Fitting a minibinder to a Bacteroidota phosphotyrosine phosphatase domain

A surface that mixes aromatic rings with charged groups poses a chemical problem: a binder must cover the rings without stranding the charges away from water. Such is this largely helical site on a phosphotyrosine protein phosphatase I domain-containing protein from Bacteroidota. Every structure and every verdict on binding here comes from computation, and none from experiment.

Target sequence: MKKILLISERNSCRSQMAEGWLRYYGKGSLEVHSAGIIPTTLDPHAAYAMSQEIIDISGYKSKGIGQFLDQEFDYILVLCDNIGDKLAAFKGKPQIYEFPFPDVASMNLSGEEKSKAYAQLRDELENFCFDFVHQKIKALI

Starting binder sequence: MRRRHREILAFFRAFLQFFEDNYPDVDGSLFRAFRRYRRSGSRRSYAELIRAALRALEAYRRRR

The 64-residue binder meets the target with its first two helices. Each mutant is built on, and compared with, the best design so far, called the parent.

Q: Binder Arg35 and Arg39, in helix 2, both form salt bridges with target Asp131, while touching target Phe130 and Asn127 respectively. What does R35L+R39P do?

A: The mutant ranks far worse, and the model cannot place it reliably. Neither new residue can pair with an acid, and proline may also disrupt the helix.

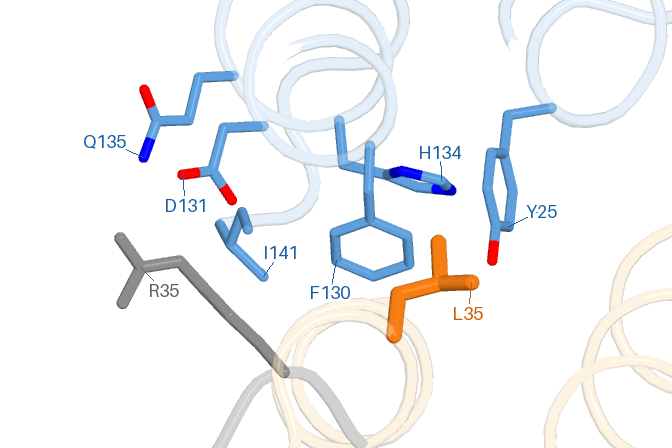
R35L overlaid on the parent's pose near target Phe130 and Asp131, with the old side chain gray, the new one orange and target residues blue. These views use one predicted model apiece and draw its polar contacts as dashes; only those that persist from model to model count as bonds in the text.

Q: Binder Gln17, in helix 1, rests on target Tyr24. What happens with Q17L+R35L+R39S, which also replaces the same two arginines?

A: There is a large predicted loss, again without a dependable pose. Proline is thus not needed for such a loss. Removing both arginines beside target Asp131 is the common thread and a plausible cause.

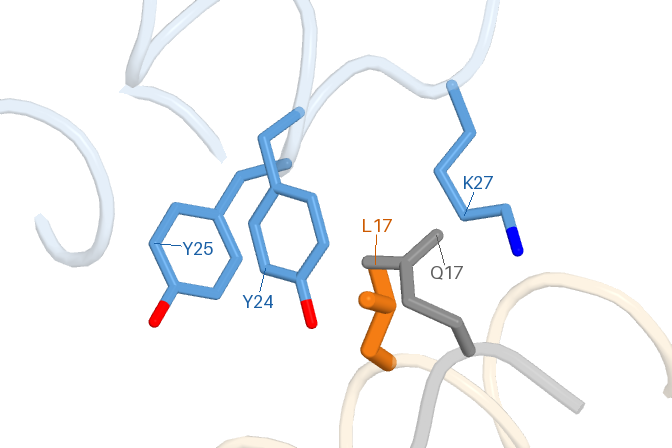
Q17L beside target Tyr24, Tyr25 and Lys27.

Q: Binder Glu20, in helix 1, pairs with target Lys138, and binder Phe31, in helix 2, lies against target Phe130, His134 and Leu140. How does E20W+F31L fare?

A: It is less likely to bind, by the model, and its position is uncertain. Giving up a charge pair or shrinking an aromatic contact could each be responsible.

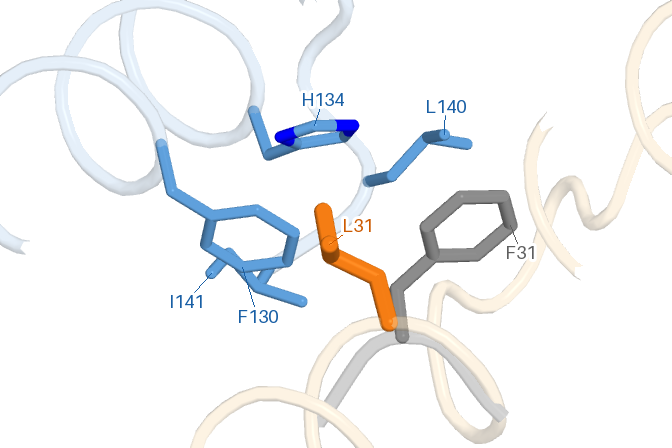
F31L overlaid on the parent's pose, with target Phe130, His134, Leu140 and Ile141.

Q: Binder Phe19, in helix 1, has no consistent contact with the target. What does F19L change?

A: The modelled interface improves, and this mutant becomes the parent. Leu19 makes no lasting contact either, so contacts do not explain the gain. Packing within the binder may be involved.

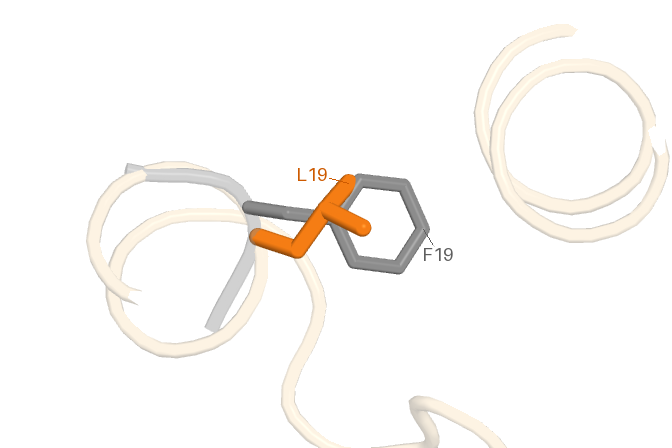
F19L, with no target residue close enough to draw.

Q: Binder Glu7, in helix 1, has no regular target partner. Binder Gln17 touches target Tyr24 and hydrogen-bonds to its backbone, while binder Phe31 meets target Phe130, His134 and Leu140. What about E7A+Q17L+F31Y?

A: Predicted binding is stronger, and all three substitutions are carried forward. Binder Tyr31 keeps the ring's contacts and adds hydrogen bonds to target Asp131 and Gln135. Binder Leu17 settles against target Tyr25, while Ala7 stays clear. Nearby, binder Arg13 leaves target Trp21 to lie along target Glu126 and Phe130, and binder Leu16 also reaches that phenylalanine. Tyrosine plausibly suits a nonpolar patch with a polar rim, although the credit cannot be divided.

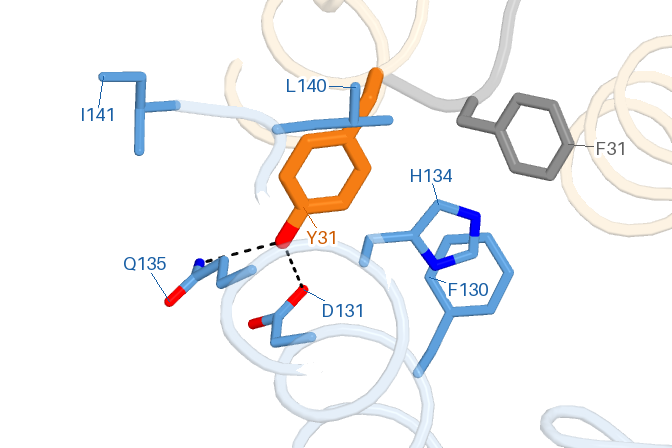
F31Y among target Phe130, Asp131, His134, Gln135 and Leu140.

Q: Binder Gly28, in helix 2, just grazes target Leu140, and binder Tyr31 hydrogen-bonds to target Asp131 and Gln135. What follows from G28A+Y31F?

A: The modelled interface deteriorates sharply, and the binder shifts. Its Phe31 lacks both hydrogen bonds, and Ala28 only brushes target Leu140 and Ile141. Binder Leu17 loses target Tyr25, and binder Arg13 turns from target Phe130 toward target Trp21 and Tyr24. The hydroxyl may help fix the pose, though the added methyl could also disturb it.

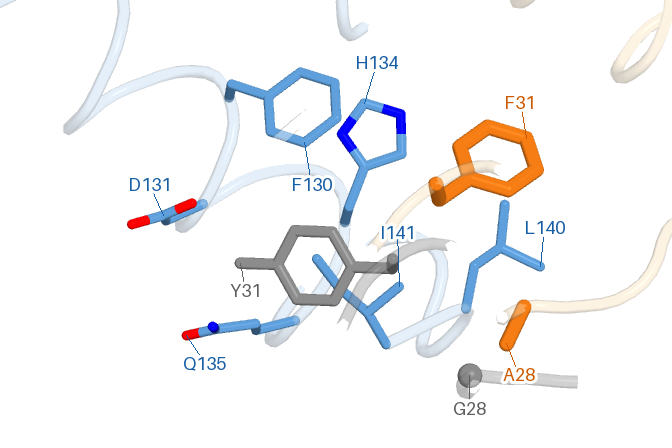
G28A+Y31F near target Asp131, Gln135, Leu140 and Ile141.

Q: In helix 1, binder Arg13 touches target Tyr25 and Phe130, pairs with target Glu126 and hydrogen-bonds to target Asn127. Binder Leu17 touches target Tyr25, and binder Glu20 meets target His134 and Lys138. Where does R13G+L17M+E20L rank?

A: Far worse, with no trustworthy placement. Glycine removes a well-connected side chain and tends to loosen helices, while leucine cannot reproduce glutamate's hydrogen bond to target His134. Methionine's share is unknown.

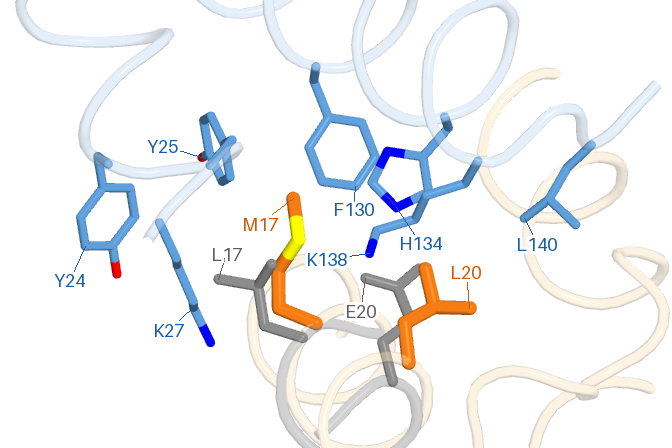
L17M and E20L overlaid on the parent's pose, near target Tyr25, His134 and Lys138.

Q: Binder Asp21, in helix 1, pairs with target Lys27. Binder Arg38, in helix 2, touches target Asn127 and pairs with target Asp131. What does D21W+R38H bring?

A: A predicted loss. Binder His38 still touches target Asn127, but binder Trp21 finds no stable partner, and both salt bridges disappear. New contacts with target Leu140 and Ile141 apparently do not compensate. Histidine, shorter and usually neutral, is probably a poor stand-in for arginine here.

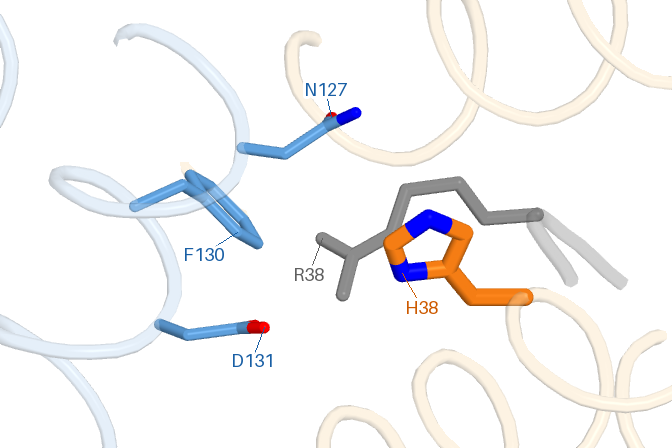
R38H beside target Asn127, Phe130 and Asp131.

Q: Binder Leu17 lies on target Tyr25, and binder Tyr31 bonds to target Asp131 and Gln135. How does L17I+Y31F compare?

A: Predicted binding is weaker. Binder Ile17 meets target Tyr24 instead, binder Phe31 lacks the hydrogen bonds, and binder Arg13 again leaves target Phe130. Both mutants that remove just the hydroxyl at position 31 rank worse, which suggests that it matters, although isoleucine's different branching may contribute.

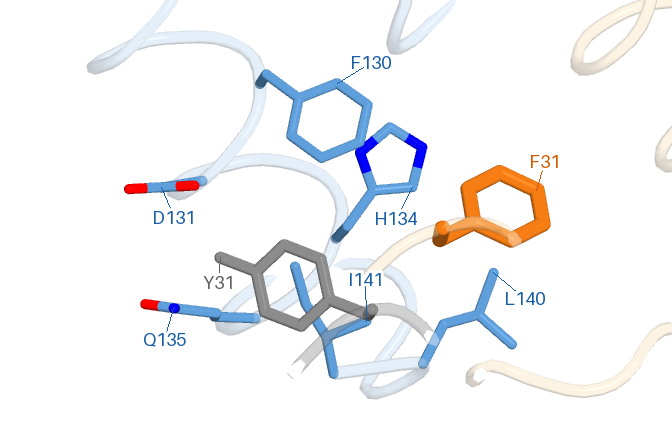
Y31F with target Phe130, Asp131, His134 and Gln135.

Q: L17Q+D21W replaces the binder's leucine on target Tyr25 and its aspartate paired with target Lys27. What is the result?

A: The mutant ranks worse. Both new side chains merely skim target Lys27, with binder Gln17 also brushing target Tyr24. Binder Arg13 and Leu16 lose target Phe130 even though binder Tyr31 remains. The seating of helix 1 therefore seems to depend on position 17, position 21 or both.

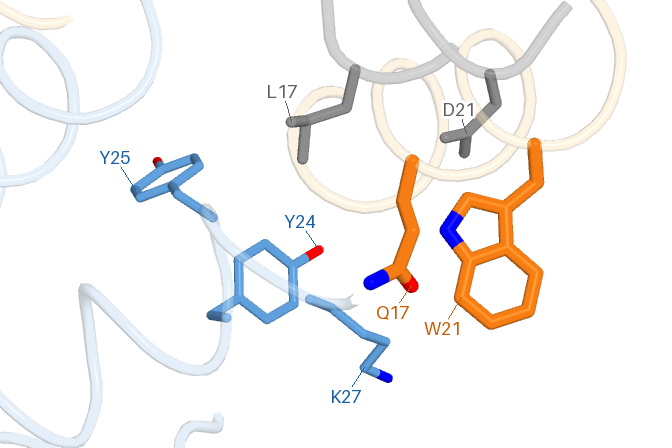
L17Q+D21W near target Tyr24, Tyr25 and Lys27.

Q: In helix 2, binder Phe34 touches target Phe130, and binder Arg39 no longer has a regular target partner in this parent. What does F34Y+R39D do?

A: It gives a predicted gain and becomes the parent. Binder Tyr34 keeps the contact with target Phe130, and binder Asp39 makes no persistent contact, so the contacts offer no explanation. Arg39 is dispensable in this setting, despite its salt bridge in the starting design.

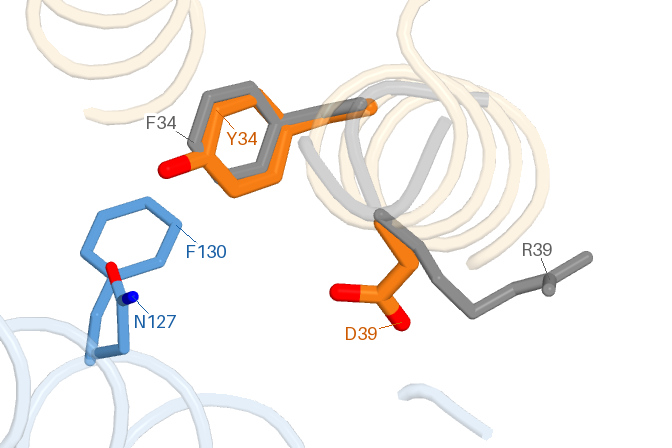
F34Y+R39D near target Asn127 and Phe130.

Q: Binder Leu17 still touches target Tyr25, while binder Tyr31 spans target Phe130, Asp131, His134 and Gln135. What comes of L17F+Y31P?

A: The mutant is much less likely to bind, by the model. Binder Phe17 lies against target Tyr24 and Lys27. Binder Pro31 touches target His134, Leu140 and Ile141, losing target Phe130 and both hydrogen bonds, and binder Arg13 also leaves that phenylalanine. Proline may strain helix 2, and the larger residue at 17 may fit poorly.

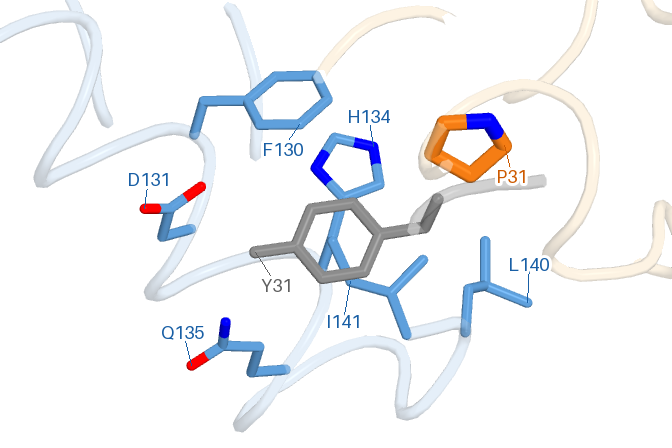
Y31P with target Phe130, Asp131, His134, Gln135, Leu140 and Ile141.

Q: Binder Ile8 in helix 1, Pro24 in a loop and Ala33 in helix 2 all lack sustained target contacts. How does I8V+P24A+A33L fare?

A: The modelled interface deteriorates. None of the replacements engages the target, so any explanation is indirect, perhaps altered helix packing or a looser loop.

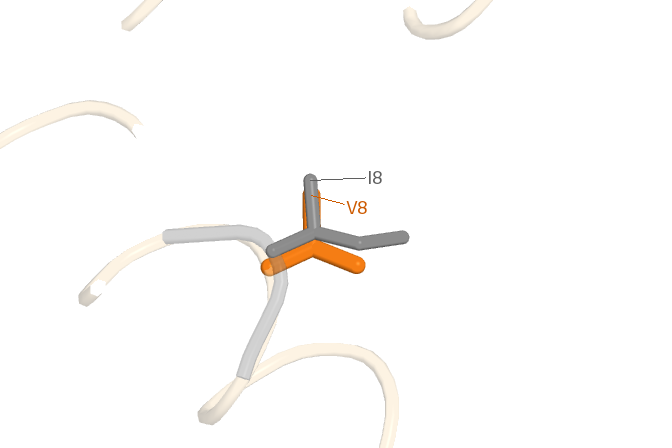
I8V, with no target residue within drawing range.

Q: Binder Ala10, in helix 1, has no regular target contact. Binder Arg32, in helix 2, touches target Ile141 and hydrogen-bonds to its backbone. What about A10S+R32L?

A: The ranking is about the same, and the parent stays. Binder Ser10 remains uninvolved, while binder Leu32 keeps the contact without the hydrogen bond. Binder Tyr31 also reaches target Ile141, so nonpolar contact may offset the lost bond.

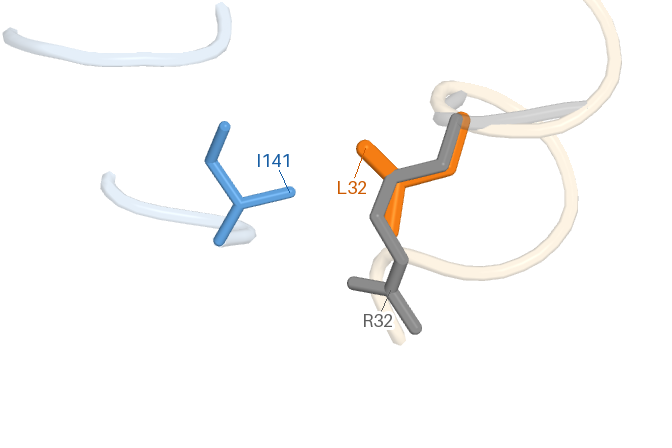
R32L beside target Ile141.

Q: Binder Tyr60 sits in helix 3, with no lasting target contact. What is the effect of Y60F?

A: Predicted binding is essentially unchanged, and the parent is kept. Binder Phe60 also stays off the target, so this hydroxyl seems to have little role in the interface.

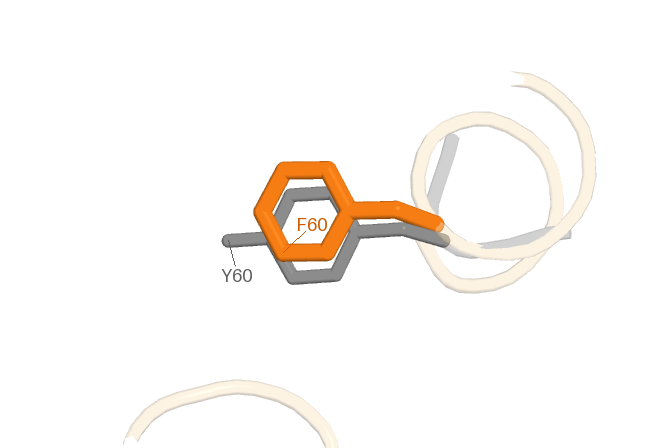
Y60F, with no target residue near enough to show.

Q: Binder Leu16, in helix 1, and binder Tyr31 both touch target Phe130, with the tyrosine also bonding to target Asp131 and Gln135. What does L16V+Y31S do?

A: It produces a large predicted loss, and the model finds no convincing pose. Both side chains shrink, probably uncovering target Phe130. Serine offers a hydroxyl but presumably cannot carry it as far as tyrosine does.

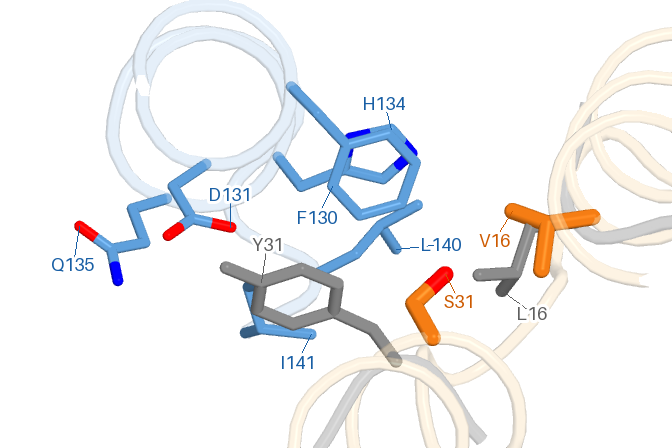
L16V+Y31S near target Phe130, Asp131, His134 and Gln135.

The best design overall carries E7A+Q17L+F19L+F31Y+F34Y+R39D. It ranks far better than the start, and its interface is predicted with confidence.

Final binder sequence: MRRRHRAILAFFRAFLLFLEDNYPDVDGSLYRAYRRYRDSGSRRSYAELIRAALRALEAYRRRR

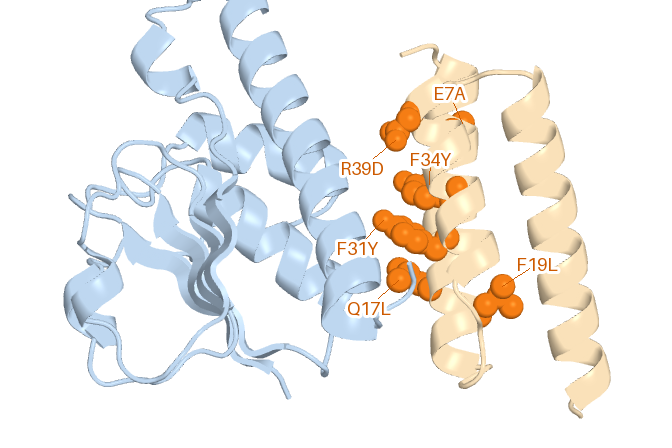
The whole final complex, with the target pale blue, the binder pale orange and side chains that differ from the start as orange spheres.

What does this target want from a binder? The predictions favor surrounding target Phe130 with binder Arg13, Leu16, Tyr31 and an aromatic ring at position 34. At 31 they favor tyrosine, whose ring covers that patch while its hydroxyl reaches target Asp131 and Gln135. At 17 they favor leucine against target Tyr25.

Around this center, they favor complementary charges: binder Arg13 with target Glu126, binder Arg38 with target Asp131, binder Glu20 with target Lys138, and binder Asp21 with target Lys27. Binder position 32 accepts arginine or leucine against target Ile141.

The predictions argue against trading those charge pairs for bulky or nonpolar groups, shrinking the side chains around target Phe130, or putting proline into helix 2. Residues away from the interface also deserve care, since changing them moves the ranking in both directions. Most substitutions are tested in groups, so these preferences are firmer as a pattern than for any single position.